Our target was a glutathione peroxidase from Bdellovibrionota, a member of an enzyme family that reduces peroxides. The site was built mostly from loops, with a few residues contributed by helices.

The target sequence, which may be just one domain: MKYFLTLLLLSFNLHANSFFDGIELKSARGKDLKISKGPVLVVNIATRCGYTPQLDELEKLSQTYAKKGLTVIGIPSNDFGGQTPESDEDVAKFCKLNYGVSFPITKKTIVSGSEKVELYKKLIKSSKETQDIQWNFEKFLISSDGSVVQRFSSTIKPESKEIKAAIDKLLP

The starting binder, a nanobody: EVQLQASGGGLVQAGGSLRLSCAASRSISNALFSGWYRQAPGKQRELVASISRDGSAYYPDSVKGRFAISRDNAENTVYLQMNSLKPEDTAVYYCNTGYKTPGQFWGQGTQVTVSS

Computed backbone of the complex, before any changes:
């Protein structure tokens, strides 16, 4: 009887992609996001950055690969120059209205420094390149088995041959 | 190409006010956002006000309640009203305006100096 409650607590953050087990992901409106089976591209984003037009390419990438199992997820952050000043809901609204974004956008979070959230601690720890996030629009590609297979700098465009080739290697 | 002309900076005593102007050479009615940034010596440039196309305005806590951004689409001009100025507000102030295409454009800086 006393161990039944412990088992329930261990199951509440399960995802089909095991990289995200125990990781809390919330939408801009505070709803739990569950990551489906398949590879995942995680991108820290901003609304006022010179790289913000990459949101167009991220949406195109998402639409190209969604039926093949890719999930793109946008993680807003105000860490770099205050370039994401909106509330969580207004960030999502900005991305949808101005760039047609249909992939999940989380609530704003801290992605760099000592206060970075668990997702980014795990992403960095799991990467071959363990330096902290340096700017907006860094990208992490996670295989369906939960491994971080590649990290891409801000300057690598979402629809580049490099990113597309890396995604293609992870799909059946 | 969009040119932005920032003006209205100067020297002011602590507690005083200034109004900055940013005149654009292209219509700002379709801009996604306009904003004001500042850069003090030895510091990184930081956002101090932003206004979105729908008129929503955003401010960091350091200036909230003291600064107000507005725009006049007919004059293609973005304004920053700065009240209750502090010596810590001393910086070069830059305006910007962002379009979906071709992107963001920046004005020349205007110096604001707040004496104690």
């Amino acid at each position: 009887m006393k161990y039944f409650l412990t088992l329930l607590l261990l199951s509440f953050n399960l995802h089909a992609n095991s990289f995200f087990d125990g990781i809390e992901l919330k939408s801009a409106r505070g709803k739990d996001l569950k990551i489906s089976k398949g590879p995942v591209l995680v991108v820290n984003i901003a609304t006022r950055c010179g790289y913000t037009p990459q949101l167009d390419e991220l949406e195109k990438l998402s639409q190209t690969y969604a039926k093949k199992g890719l999930t793109v997820i946008g993680i807003p952050s105000n860490d770099f120059g205050g370039q994401t000043p909106e509330s969580d809901e207004d960030v999502a609204k900005f991305c949808k209205l101005n760039y047609g974004v249909s992939f999940p956008i989380t609530k704003k979070t801290i992605v760099s420094g000592s206060e970075k959230v668990e997702l980014y601690k795990k992403l960095i720890k799991s990467s071959k390149e363990t330096q902290d996030i340096q700017w907006n629009f860094e990208k992490f590609l996670i295989s369906s088995d939960g491994s971080v297979v590649q990290r891409f700098s801000s300057t690598i465009k979402p629809e580049s041959k490099e990113i597309k080739a890396a995604i293609d290697k992870l799909l059946p | 190409e969009v040119q932005l002309q920032a003006s209205g900076g100067g020297l002011v005593q602590a507690g005083g006010s200034l109004r900055l102007s940013c005149a654009a050479s292209r219509s700002i009615s379709n801009a996604l956002f306009s904003g004001w940034y500042r850069q003090a010596p030895g510091k990184q440039r930081e956002l101090v006000a932003s206004i979105s196309r729908d008129g929503s305005a955003y401010y960091p806590d350091s200036v909230k309640g003291r600064f107000a951004i507005s725009r006049d689409n007919a004059e293609n001009t973005v304004y920053l009203q700065m009240n209750s100025l502090k010596p810590e507000d001393t910086a070069v102030y830059y305006c910007n305006t962002g379009y979906k295409t071709p992107g963001q454009f920046w004005g020349q800086g205007t110096q604001v100096t707040v004496s104690s």

We number sequentially along each chain, without an antibody scheme. Every structure and outcome here came from computation, and none from experiment.

The target's loops presented R48, C49, G50 and a stretch from G81 to P85, while its helices supplied D56, F94, N98 and Y99. The starting binder laid CDR1 against target R48, F94, N98 and Y99, and CDR2 against R48 and the region around P85. CDR3 reached target D56, N98, Y99 and the backbone near C49. Each candidate was made from, and compared with, the best design so far, which we call the incumbent.

## Candidate 1: Q104M

We began in CDR3, where Q104 hydrogen-bonded to the backbone of target R48 and C49. In silico, the Q104M variant's affinity improved over the start, and it became the incumbent. Methionine gave up those bonds and rested against target C49 and G50. A flexible nonpolar chain probably covered this patch without the cost of stripping water from an amide.

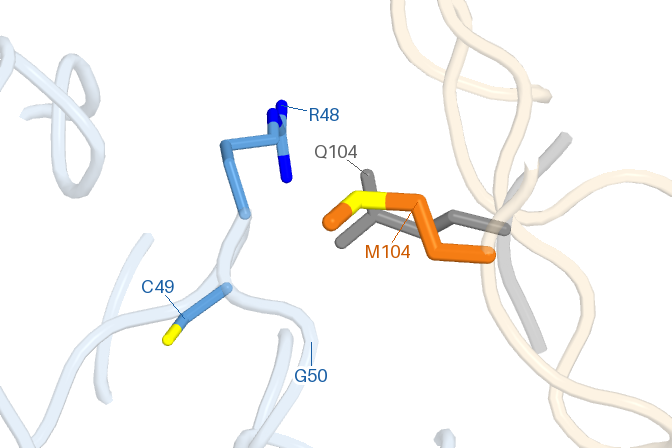
Binder mutation Q104M beside target R48, C49 and G50, with the old side chain gray, the new one orange and target residues blue. Only one of the repeated predictions is pictured each time, with dashes for its possible hydrogen bonds; only those that persist from model to model count as bonds in the text.

## Candidate 2: Y58K

In CDR2, Y58 lay against target P85 and E86 and hydrogen-bonded to D90. The Y58K variant showed far poorer predicted binding and was dropped. The nanobody took a different pose, with lysine merely grazing target G81, G82 and Q83. The tyrosine had apparently helped anchor this version of the binder.

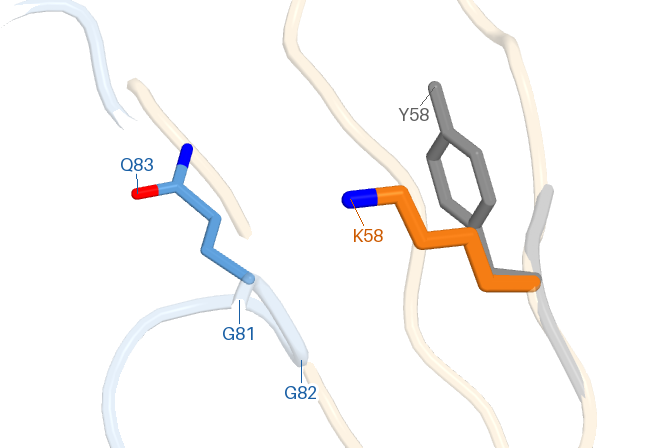
Y58K near target G81, G82 and Q83, with the old binder laid onto the new pose.

## Candidate 3: F33W and M104I

F33, in CDR1, touched target R48 and F94, and binder M104 covered target C49 and G50. In the presence of F33W and M104I, modelled binding appeared greatly diminished, so the incumbent stayed. No reliable pose emerged. The larger ring or the branched isoleucine may have fitted badly, but we had no contacts to judge by.

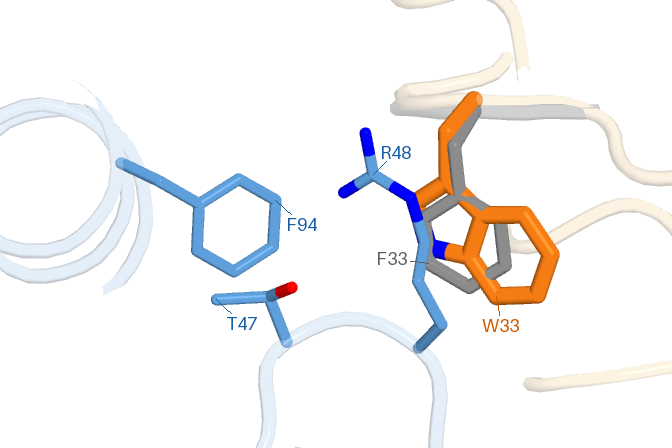
F33W near target T47, R48 and F94, with the variant laid onto the earlier pose.

## Candidate 4: Y58S and M104L

Here serine replaced the binder's tyrosine beside target P85, E86 and D90, and leucine replaced its methionine on target C49 and G50. Predicted binding with Y58S and M104L worsened sharply, and neither was kept. Serine retained only target P85, and leucine only G50. The pose shifted, separating framework L47 from target G82 and breaking the hydrogen bond from binder S52 to target R48. Thinner packing at both positions may have loosened the whole arrangement.

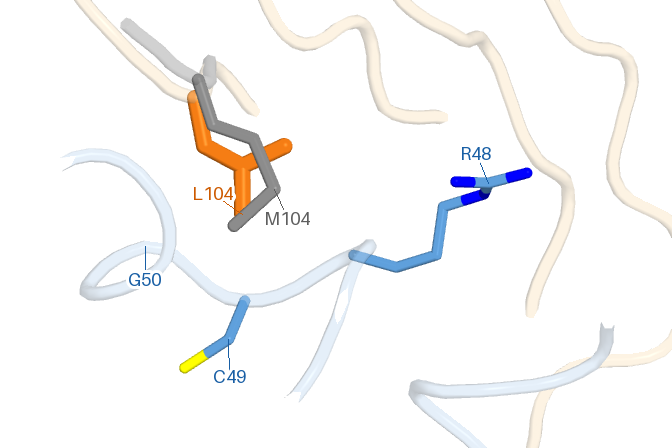
M104L beside target R48, C49 and G50.

## Candidate 5: Y58F and K100R

Y58F removed the hydroxyl that reached target D90. K100R changed a CDR3 lysine that, in the incumbent, touched target Y99 and hydrogen-bonded to the N98 backbone. Computed affinity declined relative to the incumbent, which stood. Phenylalanine still met target P85 and E86, while arginine kept the lysine's contacts and formed a salt bridge with target D56. Losing the bond to D90 may have outweighed that bridge, though the mutations were not separated.

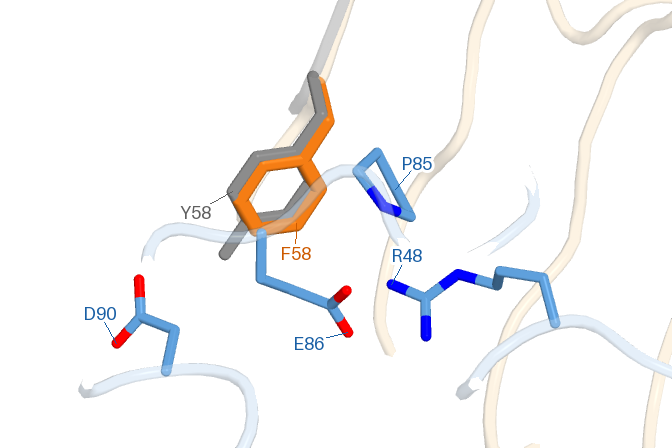
Y58F beside target R48, P85, E86 and D90.

## Candidate 6: Y58F and M104E

The hydroxyl facing target D90 was removed again, and glutamate replaced the methionine on target C49 and G50. This variant showed much poorer binding in the prediction and was set aside. It could not be placed with confidence. One plausible liability was a charge on a patch that had suited a nonpolar chain.

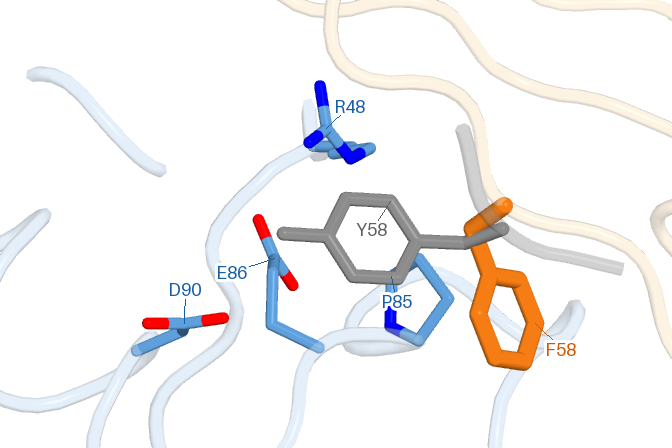
Y58F with target R48, P85, E86 and D90.

## Candidate 7: L32I and K100T

L32, in CDR1, nestled against target F94, N98 and Y99, and binder K100 also met target N98 and Y99. With L32I and K100T present, predicted binding appeared much weaker, and the incumbent remained. The pose was uncertain. Both replacements branch close to the backbone, and threonine is short, so they may have struggled to reach the helix.

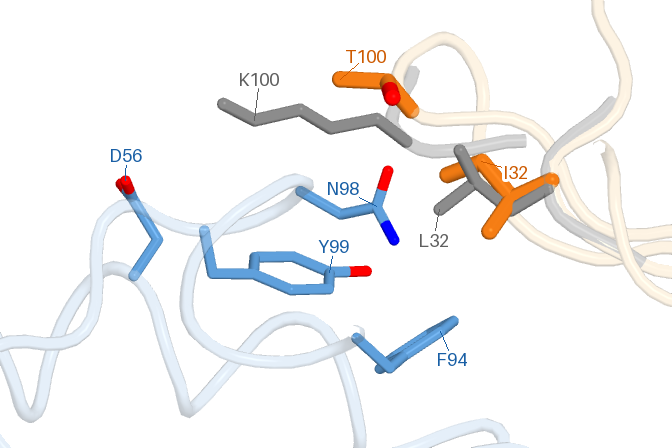
L32I and K100T near target D56, F94, N98 and Y99, with the variant laid onto the earlier pose.

## Candidate 8: L32S and F33E

These CDR1 neighbors together covered target R48, F94, N98 and Y99. Modelled binding with L32S and F33E worsened greatly, and both were discarded. You might picture glutamate pairing with target R48, but there was no trustworthy pose to support that. Removing the hydrophobic cover over target F94 was a possible cause.

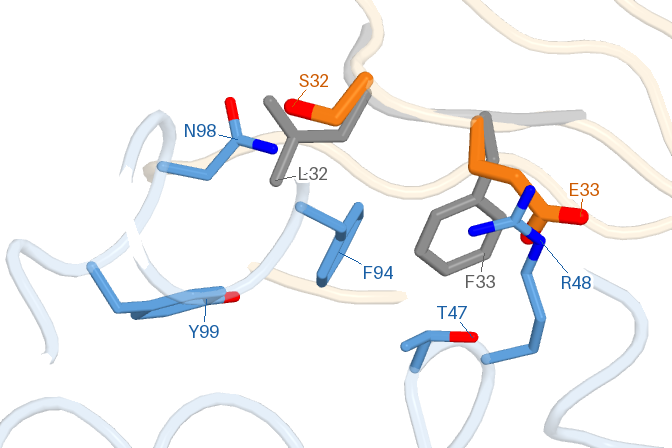
L32S and F33E near target T47, R48, F94, N98 and Y99, with the variant laid onto the earlier pose.

## Candidate 9: Y58V and N96Q

Valine replaced the tyrosine facing target P85, E86 and D90, and glutamine replaced CDR3's N96, which only brushed target R48. In silico, affinity fell below that of the incumbent, which was retained. Glutamine hydrogen-bonded to the target's R48 backbone, but valine reached only P85. The new bond perhaps could not repay the tyrosine's lost contacts.

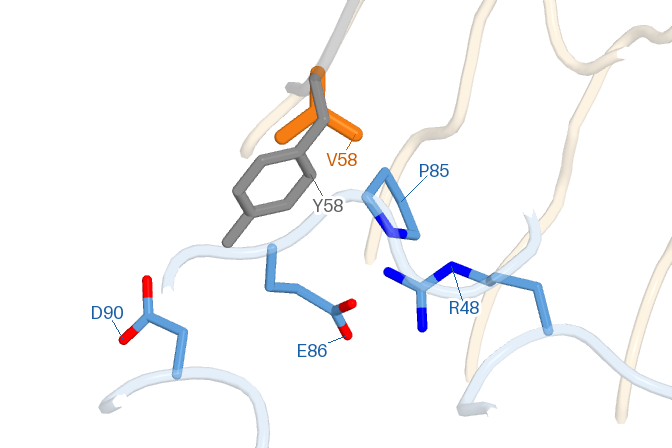
Y58V beside target R48, P85, E86 and D90.

## Candidate 10: S50D and Y58K

In CDR2, S50 hydrogen-bonded to target R48, while Y58 still met target P85, E86 and D90. In the presence of S50D and Y58K, predicted binding appeared enhanced, and both joined Q104M in the new incumbent.

Aspartate formed a salt bridge with target R48, and both new side chains touched P85. Elsewhere, binder L32 left target Y99, binder F33 left target F94, and binder K100 lost its bond to target N98. Recall that Y58K alone had fared far worse in this same background. The difference was S50D, whose charge pairing probably supplied an alternative anchor. Whether the lysine itself helped remained unknown.

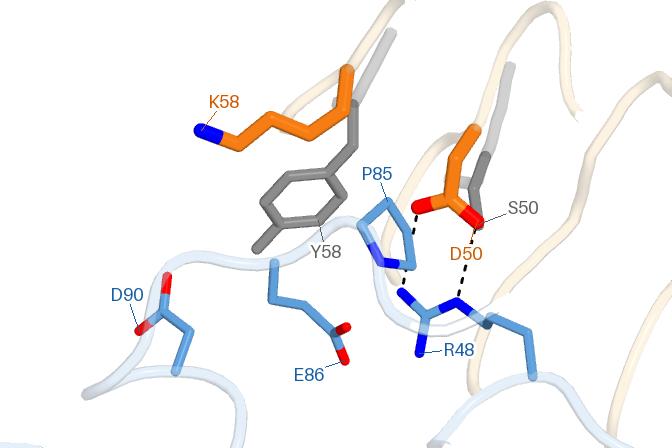
S50D and Y58K beside target R48, P85, E86 and D90.

## Candidate 11: N96Y

A large ring now replaced binder N96, at the fringe of target R48. Computed binding with N96Y worsened steeply, so asparagine stayed. Tyrosine hardly engaged that arginine either. CDR1 regained target F94 and Y99, binder D50 moved its packing from target P85 to R48, and binder L47 lost target G82. The bulk may have disturbed the fit, but these mixed changes did not explain so large a drop.

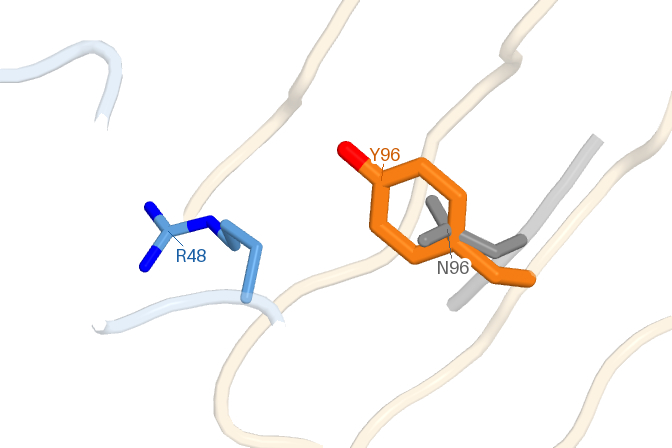
N96Y beside target R48.

## Candidate 12: F33H and N96Q

Binder F33 leaned on target R48, which binder N96 only skimmed. The F33H and N96Q variant showed far poorer modelled binding and was not kept. Histidine touched target R48 and F94, while glutamine found no lasting partner. Binder L32 and K100 even recovered their links to target Y99 and N98, respectively, so the contacts left this result unexplained.

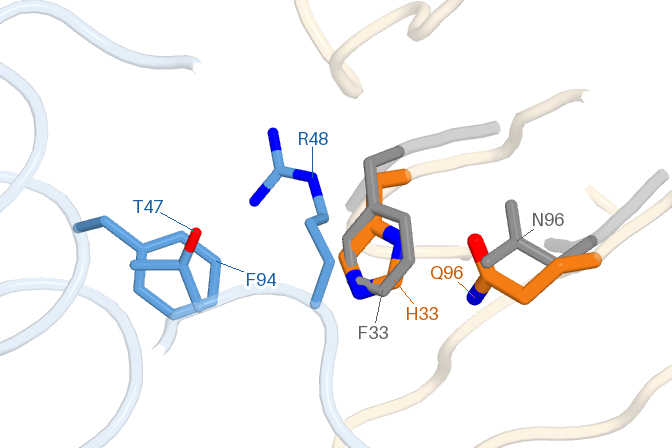
F33H and N96Q beside target T47, R48 and F94.

## Candidate 13: S52Q

S52, a small CDR2 residue, hydrogen-bonded to target R48. The S52Q variant's computed affinity declined far below the incumbent's, and serine stayed. No dependable pose was found. Glutamine can also hydrogen-bond, so the likely trouble was its length in a tight space.

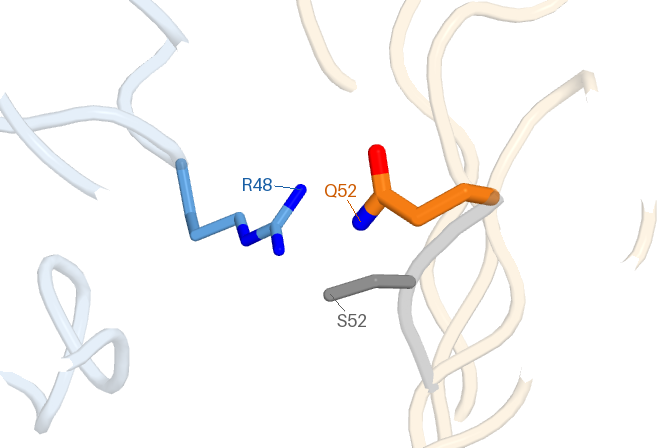
S52Q beside target R48.

## Candidate 14: F33Y and K100R

In the incumbent, binder F33 rested on target R48, and binder K100 on target Y99. The F33Y and K100R variant showed better predicted binding and took over as incumbent. Tyrosine stayed on target R48, although binder M104 lost a contact there. Arginine kept target Y99, hydrogen-bonded to the N98 backbone and formed a salt bridge with D56. Its broad charged tip offered a plausible explanation, but K100R had also appeared in a losing pair, and neither mutation could be credited alone.

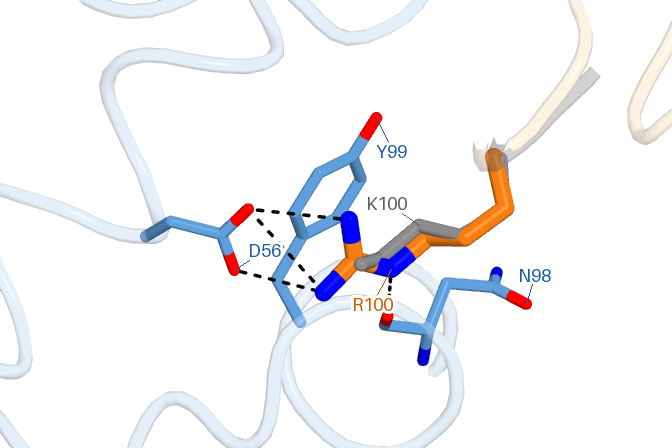
K100R beside target D56, N98 and Y99.

## Candidate 15: Y33F and K58F

Y33F took the hydroxyl off the ring on target R48, and K58F replaced the lysine on target P85. With both present, modelled binding appeared diminished, and the incumbent held. Binder F33 still met target R48, and binder F58 covered target P85 and E86, while binder M104 traded target G50 for R48. The hydroxyl or the lysine's charge may have mattered, but the contacts did not settle it.

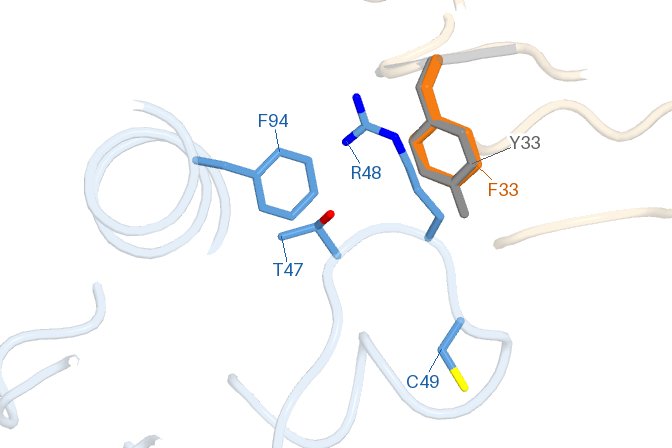
Y33F beside target T47, R48, C49 and F94.

## The final design

The best design overall was candidate 14, carrying F33Y, S50D, Y58K, K100R and Q104M. Its predicted binding was far better than the start's, and its interface was modelled with confidence.

Its sequence: EVQLQASGGGLVQAGGSLRLSCAASRSISNALYSGWYRQAPGKQRELVADISRDGSAKYPDSVKGRFAISRDNAENTVYLQMNSLKPEDTAVYYCNTGYRTPGMFWGQGTQVTVSS

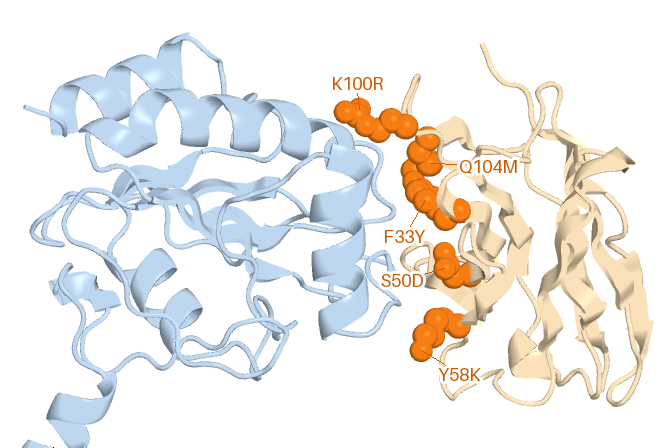
The whole final complex, with the target pale blue, the binder pale orange and side chains that differ from the start as orange spheres.

So what did this target want? The predictions favored surrounding target R48 with an acid at binder position 50, a small hydrogen-bonding serine at 52 and an aromatic ring, ultimately tyrosine, at 33. On the helical side, they favored binder L32 against target F94 and N98 and, alongside binder Y33, an arginine at 100 reaching target D56, N98 and Y99. Flexible, nonpolar binder M104 suited target C49 and G50, while framework Y37 and L47 lined the target loop from G81 to P85. Binder position 58 depended on context: tyrosine fared best until the acid at 50 made lysine workable.

The predictions disfavored more bulk at binder positions 52 and 96, and giving up Y58 without another anchor. Less certainly, because those mutations came in pairs, they also disfavored replacing CDR1's hydrophobic side chains with small polar or charged ones, and putting branched or acidic residues at binder position 104.